User: The target is the Holliday junction branch migration complex subunit RuvA, from Actinomycetota.

Target sequence: MIGRLRGVLVTRREERVCLDVGGVGYELAMTPRDLASLPGVGEEIVIHVHTHVREDEISLYGFAAEADRDLYRILLTANGVGPKLAMALLASLSAEEIIRAITGGDPDALTLAPGVGKRGAQKIVLELAPKLAGQDVEIGGAGGLTPVRQALEGLGYSTAEINSVIGELDPDDPVEDQIKSALQSLGGR

Starting minibinder: DKKLKYFTMKFEFFSINGKLLGPKTLRIYYEEKDFDEKLKEKIVEKFHKMAREIAKELRKEYR

Modelled complex:
């Protein structure tokens, strides 16, 4: 599979570019954020590539940073996260913000992306937190991602313990009630 | 029973001076069988090889 292309930027459209590589024009879907980061038409650039193989079509997705392409691939492993939704996440949030939301159990941050609702965000966090475990991303301190997680961390619960219960909480409940429910689940073991 | 399926991939082709020579949709046929990651990789690599060969031939004729 092609993972990286070096070529001349020929066209830039709303969600796509065309990269001329030795006379072969590769059309790549890219986020508006990545498109804005590219140099001008006519310049030589490097784009990191994910190949998406459908039943009857092959399409290419382009990323300015290798880390973003790698995170995109991880996002695709979550049930209900297809190419469009994964691109919407990376268009709305930086890779660091996405990783922090998932590993920190903050699904509300993911709802900034179009097409991601509260329950979808909770499922993404639940499914992908283990896959991102071992990333060099520290979650903690006064700038915590969610009051519920911060409270449980302040009580001495581990990330694994918090993650085991945070997906069961109703995000529409008051924070105090969410904390009480989480403590009951952790204590009832 | 064997059934032939195919993949398509669209490329644009450019002359050495950067002139658009037109899009082409390439096709690769395969027998319907277990569709696995090895087959996907071979098909994708074959598309890129075909595109490079086409670009090389077009650049002989067009500036």
């Amino acid at each position: 599979m092609i993972g990286r292309l070096r070529g001349v930027l020929v066209t830039r459209r709303e969600e796509r570019v065309c990269l001329d590589v030795g006379g072969v024009g590769y059309e790549l879907a890219m986020t508006p954020r990545d498109l804005a980061s590219l140099p001008g038409v006519g310049e030589e650039i490097v784009i990191h590539v994910h190949t998406h193989v459908r039943e009857d079509e092959i399409s290419l997705y382009g990323f300015a940073a290798e880390a973003d392409r790698d995170l995109y691939r991880i996002l695709l492993t979550a049930n209900g996260v297809g190419p469009k939704l994964a691109m919407a996440l990376l268009a709305s949030l930086s890779a660091e913000e996405i990783i922090r939301a998932i590993t920190g159990g903050d699904p509300d941050a993911l709802t900034l992306a179009p097409g991601v609702g509260k329950r979808g965000a909770q499922k993404i966090v639940l499914e992908l937190a283990p896959k991102l475990a071992g990333q060099d991303v520290e979650i903690g301190g006064a700038g915590g991602l969610t009051p519920v997680r911060q409270a449980l961390e302040g009580l001495g619960y581990s990330t694994a313990e918090i993650n085991s219960v945070i997906g069961e909480l109703d995000p529409d409940d008051p924070v105090e009630d969410q904390i009480k429910s989480a403590l009951q689940s952790l204590g009832g073991r | 029973d064997k059934k032939l399926k195919y993949f398509t991939m669209k490329f644009e082709f450019f002359s050495i001076n950067g002139k658009l020579l037109g899009p082409k949709t390439l096709r690769i046929y395969y027998e319907e069988k277990d569709f696995d990651e090895k087959l996907k990789e071979k098909i994708v690599e074959k598309f890129h090889k075909m595109a490079r060969e086409i670009a090389k031939e077009l650049r002989k004729e067009y500036r």

Reply: All structures and binding effects here are computed by a model, and none is measured.

User: What does T8→K/Y30→R do to the binder? T8, on its first strand, hydrogen-bonds to the backbone of target D56 and I58. Y30, on the second, grazes target E55.

Reply: It is predicted to be very harmful. The model finds no reliable binding arrangement, so there are no contacts to tell us which swap is responsible.

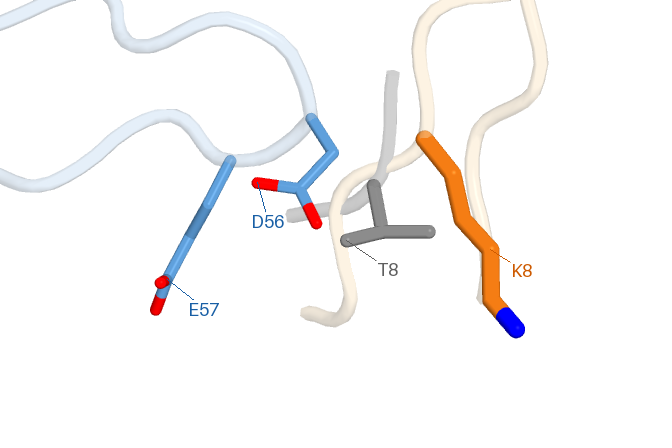
T8→K overlaid on the earlier pose near D56 and E57, with the old side chain gray, the new one orange and target residues blue. Each close-up shows one of several predicted models, with close polar atoms joined by dashes; the description keeps to bonds found in a majority of the models.

User: And E12→K/E41→D? Binder E12 touches target C18 and pairs backbones with G25, while E41, on the helix, meets target M1.

Reply: The pair is predicted to be harmless, though no gain, so the start remains the running best. K12 trades C18 for a salt bridge with target E27, and D41 still meets M1. Binder T8 loses hydrogen bonds, which may offset the new charge pair.

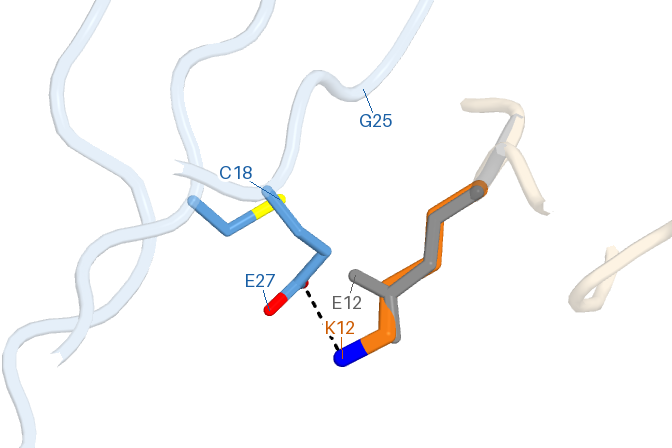
E12→K beside target C18, G25 and E27.

User: What about F14→L/R52→N? F14, on the first strand, covers target V10, C18, D20 and G25. Helix residue R52 only brushes target V24.

Reply: Predicted binding is much weaker. L14 keeps its backbone bond to target G23 but no longer reaches C18 or G25, while N52 stays marginal. Losing the broad ring is the likelier cause, though neither swap is isolated.

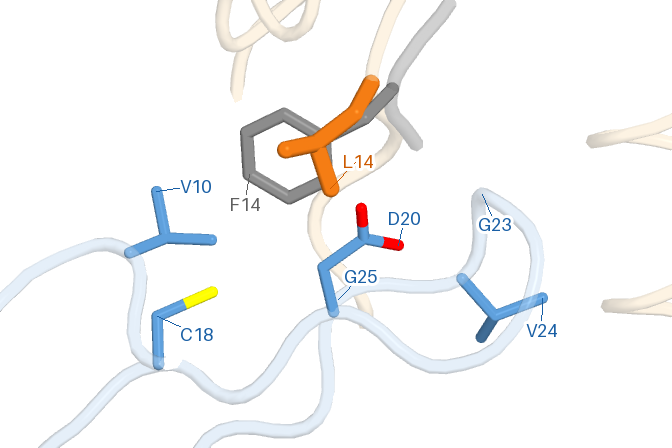
F14→L among target V10, C18, D20 and G25.

User: How does F11→T fare? That first-strand ring rests against target V24 and Y26.

Reply: It is inferior by the score. T11 loses Y26 and only skims V24 and G25, so threonine is probably too short and polar for this hydrophobic patch.

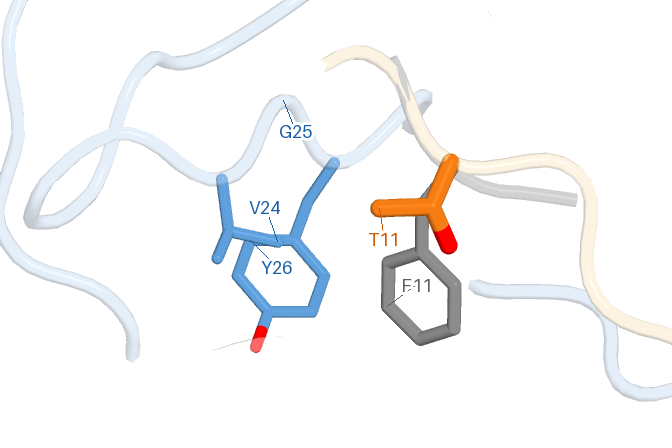
F11→T near target V24, G25 and Y26.

User: Suppose we take T8→S/F14→L, changing the binder's link to target D56 and I58 and its ring over V10, C18, D20 and G25.

Reply: That is far inferior by the score, and no dependable complex emerges. Both designs containing L14 fare badly, which casts suspicion on it, but serine's share is unknown.

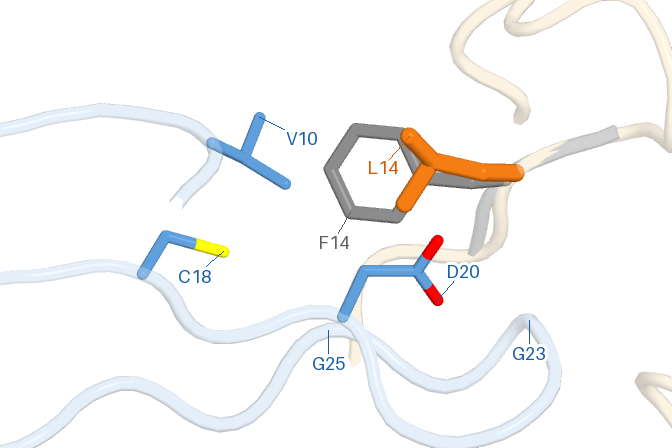
F14→L with target V10, C18, D20, G23 and G25.

User: What happens with F13→Y? This first-strand residue leans on target V24.

Reply: Predicted binding is far weaker, and the model cannot place the binder with confidence. The added hydroxyl may be hard to bury, or may disturb the binder's own fold. The old contact alone doesn't explain so large an effect.

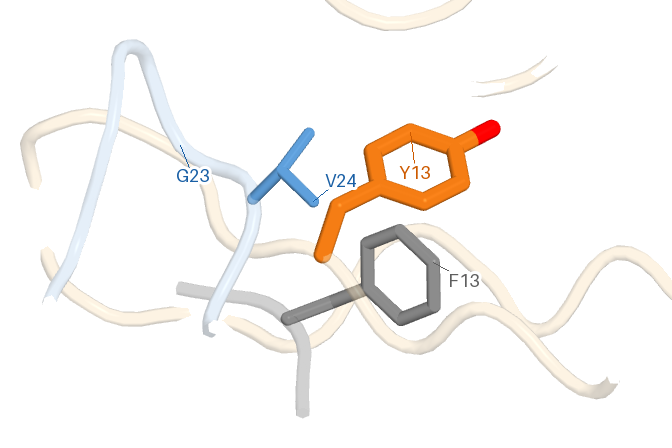
F13→Y next to target G23 and V24.

User: And F7→N/F13→Q? On the first strand, F7 lies against target V53, E55 and I58, and F13 against V24.

Reply: The combination is predicted to be very harmful, again leaving the pose uncertain. Exchanging rings for polar amides plausibly removes hydrophobic packing at both ends of the strand.

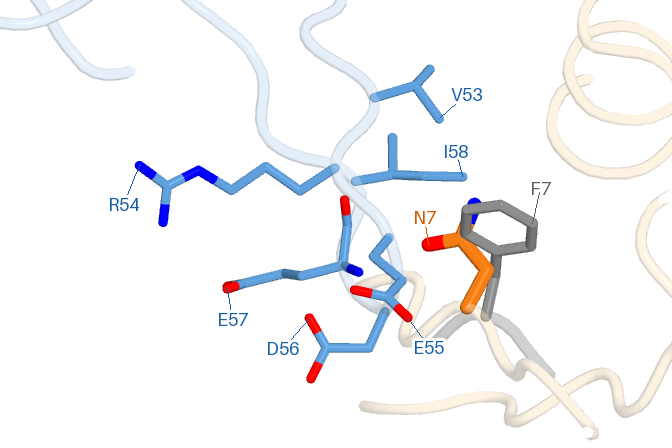
F7→N overlaid on the earlier pose, beside target residues V53 to I58.

User: Next is E12→Y/I43→V. Binder E12 contacts target C18 and G25, and helix residue I43 hardly reaches target I58.

Reply: This design is superior by the score and becomes the running best. Y12 keeps the backbone bond to G25 and spreads across C18, G25 and E27. Binder Y30 also gains a hydrogen bond to the backbone of target E55, while V43 stays peripheral. Wider packing and one less negative charge near E27 may explain the gain, although V43 could contribute.

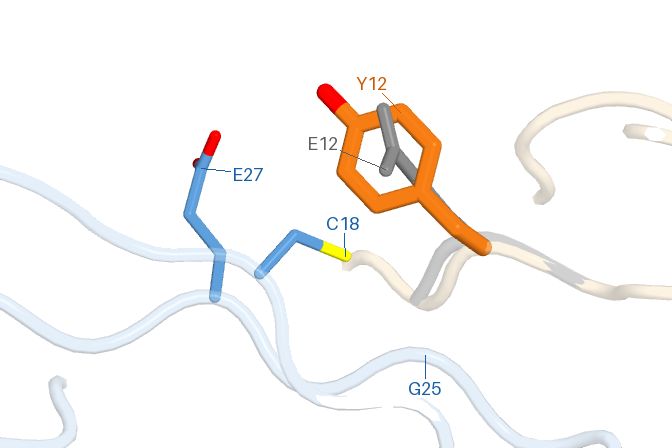
E12→Y beside target C18, G25 and E27.

User: On that design, what about T8→P/E41→V? T8 now only grazes target D56 and I58, and E41 touches target M1.

Reply: It is predicted to be helpful, and both swaps join the running best. P8 settles against D56, V41 keeps M1, and binder F14 adds packing against target G23. Proline cannot donate a backbone hydrogen bond, but T8's bonds have already faded, so that may cost little. Valine may also suit the greasy methionine. The credit can't be divided.

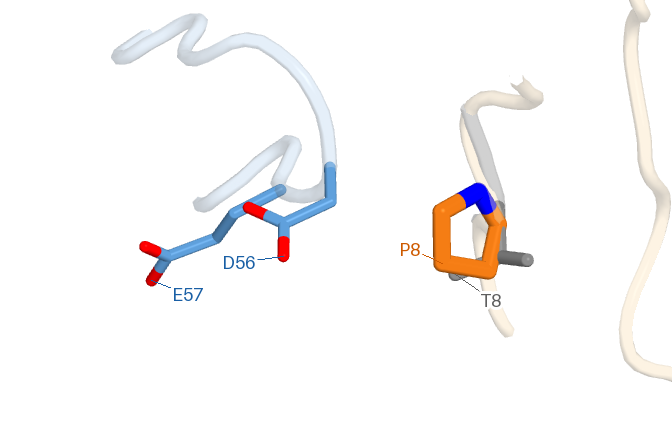
T8→P near target D56 and E57.

User: How about Y6→F/F35→I? First-strand Y6 skims target E55 and D56, and F35, in a binder loop, now rests on target R54 and E55.

Reply: Predicted binding is weaker, even though binder Y12 gains a hydrogen bond to target E27. Both new side chains merely brush E55. The shorter isoleucine gives up the packing on R54 and E55, which is the more visible loss.

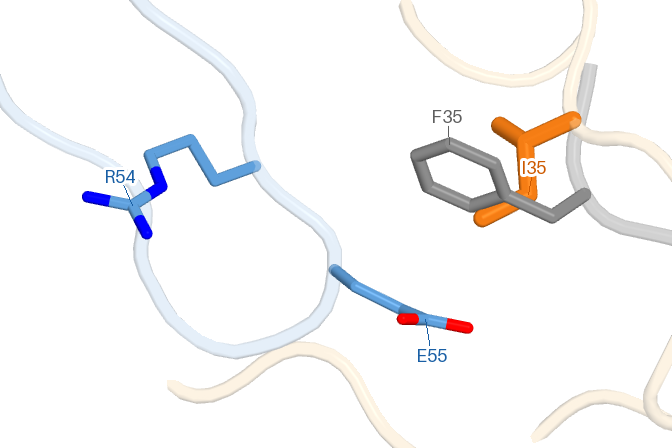
F35→I near target R54 and E55.

User: And F35→W/E45→R? F35 has those same target partners, and E45, on the helix, is just within reach of target M1.

Reply: The result is far inferior by the score. W35 touches target V53 as well as R54 and E55, and R45 has no lasting partner. Elsewhere, binder P8, Y12 and F14 each lose some packing while binder F7 and R59 gain contacts. The bulkier ring may unsettle the fit, but the contacts give no clear explanation.

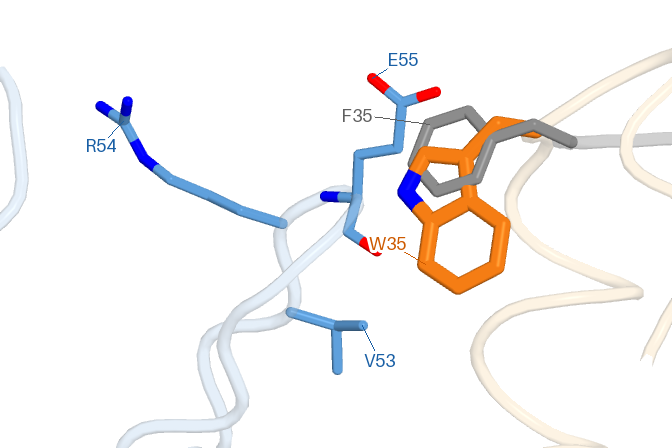
F35→W with target V53, R54 and E55.

User: What does Y12→R/Y30→R do? Y12 covers target C18, G25 and E27, and Y30 hydrogen-bonds to the backbone of target E55.

Reply: It is predicted to be very harmful, with no trustworthy pose. Lysine is tolerated at binder position 12 in an earlier design, whereas both designs with R30 lose their pose, so R30 is the stronger suspect.

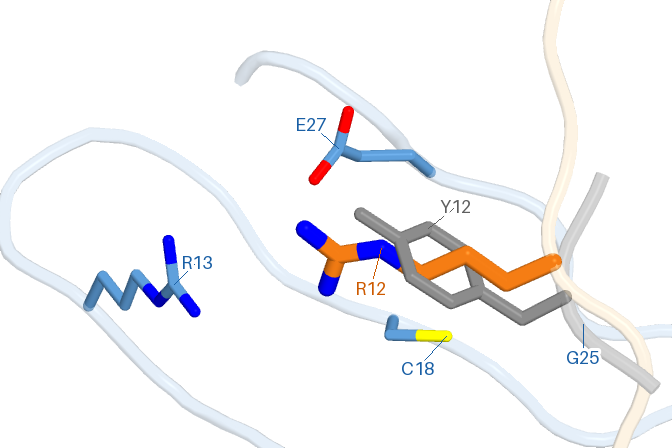
Y12→R overlaid on the earlier pose, near target R13, C18, G25 and E27.

User: Consider F7→W/F47→Y. F7 contacts target V53, E55 and I58, and F47 reaches I58 from the helix.

Reply: This one is inferior by the score. Both new rings keep those contacts, and W7 adds a hydrogen bond to the backbone of target R54. However, binder Y30 loses its bond to E55 and binder F35 comes off R54. The larger side chains may crowd their neighbors.

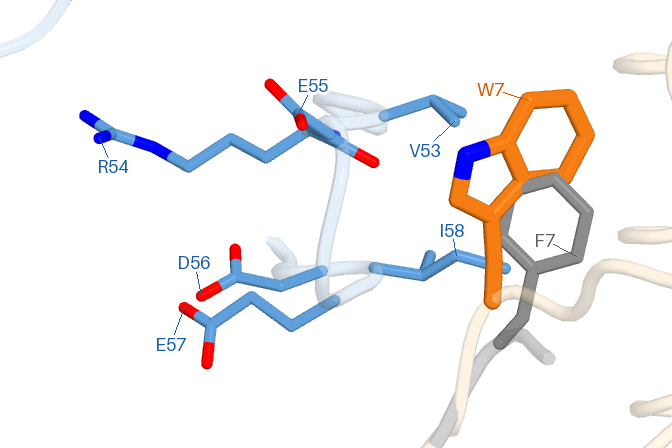
F7→W beside target residues V53 to I58.

User: What of F11→M/V44→W? F11 sits on target V24 and Y26, and helix residue V44 on target M1, I2 and T51.

Reply: Predicted binding is much weaker. M11 holds Y26 but not V24. W44 leaves M1 and extends to target Y26 and L60, and binder Y12 comes off target C18. Tryptophan may be too large for this space, though the missing ring at 11 could matter too, as F11→T suggests.

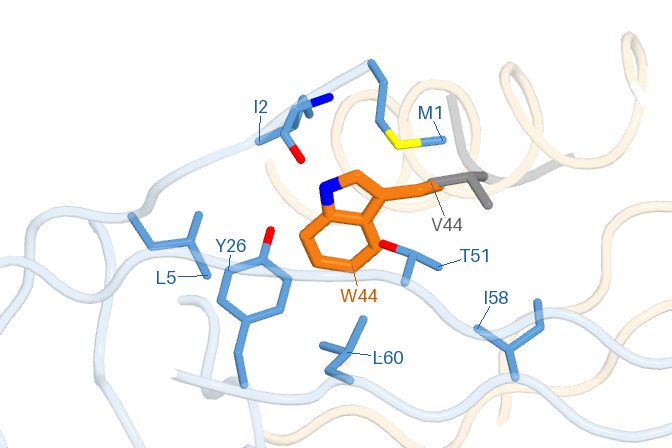
V44→W among target M1, I2, Y26, T51 and L60.

User: And F14→N/Y30→E? F14 spans target V10, C18, D20, G23 and G25, while Y30 bonds to the backbone of target E55.

Reply: It is far inferior by the score, and the binder's placement becomes unreliable. Asparagine probably cannot replace the ring's nonpolar surface, and glutamate may repel E55. Either could be enough.

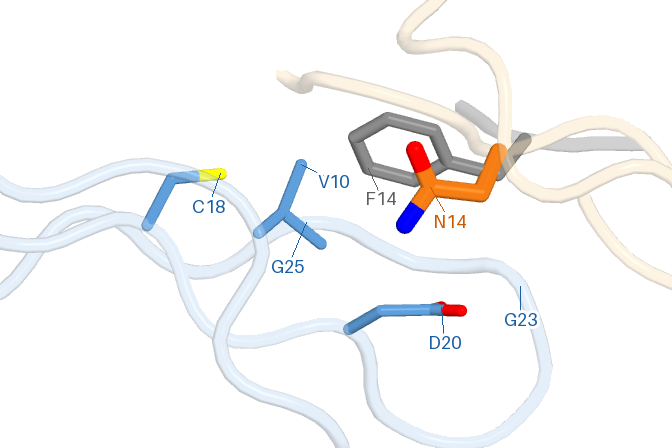
F14→N with target V10, C18, D20, G23 and G25.

User: How does M9→R/F11→Q do? On the first strand, M9 nestles against target I58 and L60, and F11 against V24 and Y26.

Reply: It is predicted to be very harmful. The binder shifts, with R9 making a salt bridge to target D56 and backbone bonds to D56 and I58. Q11 has no steady partner, and binder F7 leaves target V53 and E55. The new polar links apparently cannot make up for the lost hydrophobic anchors.

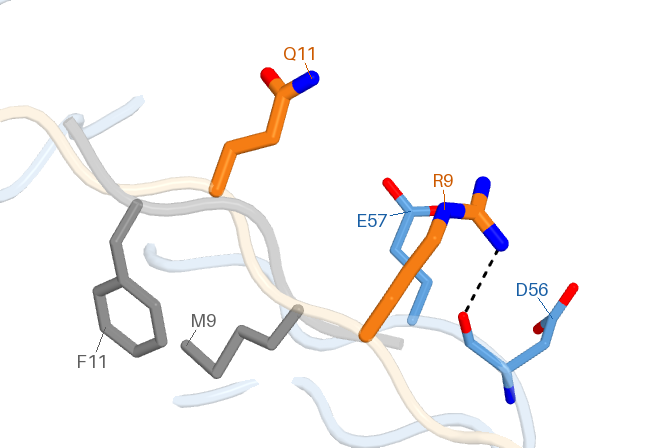
M9→R/F11→Q near target D56 and E57, with the old binder overlaid on the new pose.

User: What about F7→L, at the ring that touches target V53, E55 and I58?

Reply: Predicted binding is stronger, and L7 enters the running best. It lies along target E55, D56, E57 and I58, while binder F35 takes over V53. Binder P8 and V41 lose their packing on D56 and M1. Leucine seems to keep a nonpolar contact, which asparagine would not, while leaving neighbors more room than either ring.

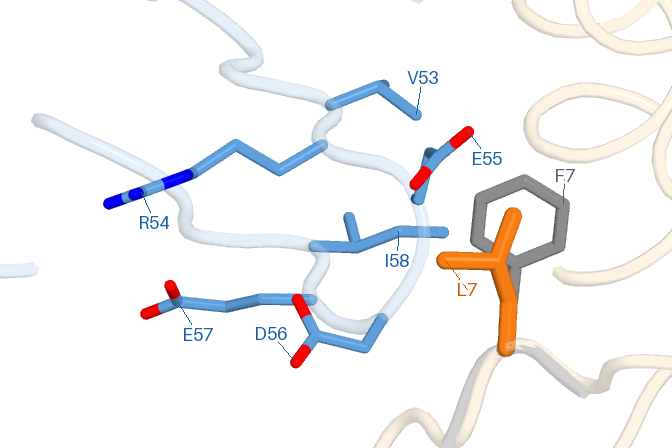
F7→L beside target residues V53 to I58.

User: And Y12→D? The tyrosine lies over target C18, G25 and E27.

Reply: It is inferior by the score, so Y12 stays. D12 keeps C18 and the backbone bond to G25 but loses the packing on G25 and E27. It also puts negative charge near E27. This supports the idea that tyrosine itself contributes to the earlier gain.

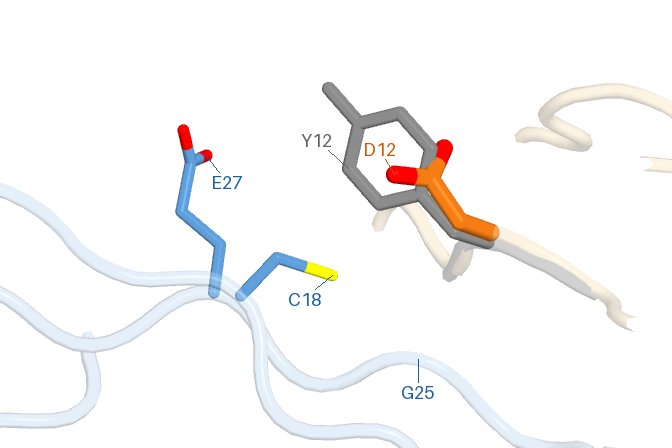
Y12→D beside target C18, G25 and E27.

User: Which design is best overall?

Reply: The one carrying F7→L/T8→P/Y12 in place of E12, together with E41→V/I43→V. Its predicted binding is much stronger than the start's, and its interface is modelled with confidence.

Final sequence: DKKLKYLPMKFYFFSINGKLLGPKTLRIYYEEKDFDEKLKVKVVEKFHKMAREIAKELRKEYR

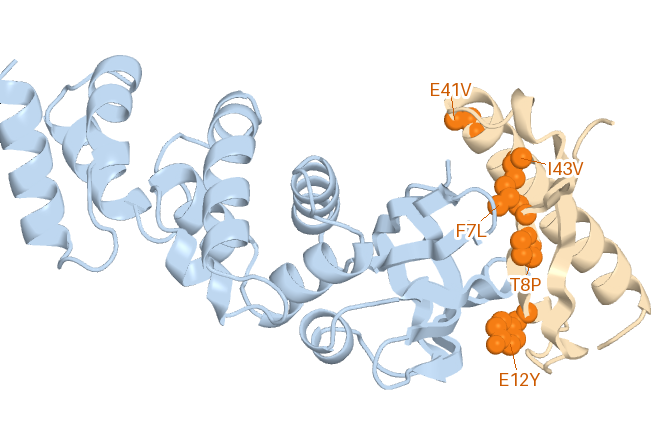
The final complex, with the target pale blue, the binder pale orange and side chains that differ from the start as orange spheres.

User: What does this target want from a binder?

Reply: The predictions favor a largely hydrophobic strand, with backbone bonds from binder positions 12 and 14 to target G25 and G23. They favor broad rings there: F11 on target V24 and Y26, Y12 across C18 and E27, and F14 over V10, C18 and D20. Binder F13 is best left alone. Toward the other end, medium-sized nonpolar side chains suit, with L7 along target E55 to I58 and M9 on I58 and L60.

Around that strand, the favored design keeps binder Y30 and F35 against target V53 to E55, F47 on I58, and a compact V44 against M1, I2 and T51.

The predictions argue against small or polar replacements for the strand's hydrophobic anchors, and against aspartate at 12. Charge at 30 and tryptophan at 7, 35 or 44 also look unfavorable, though these appear only in paired swaps. An extra salt bridge or hydrogen bond is not enough to improve predicted binding when packing is lost.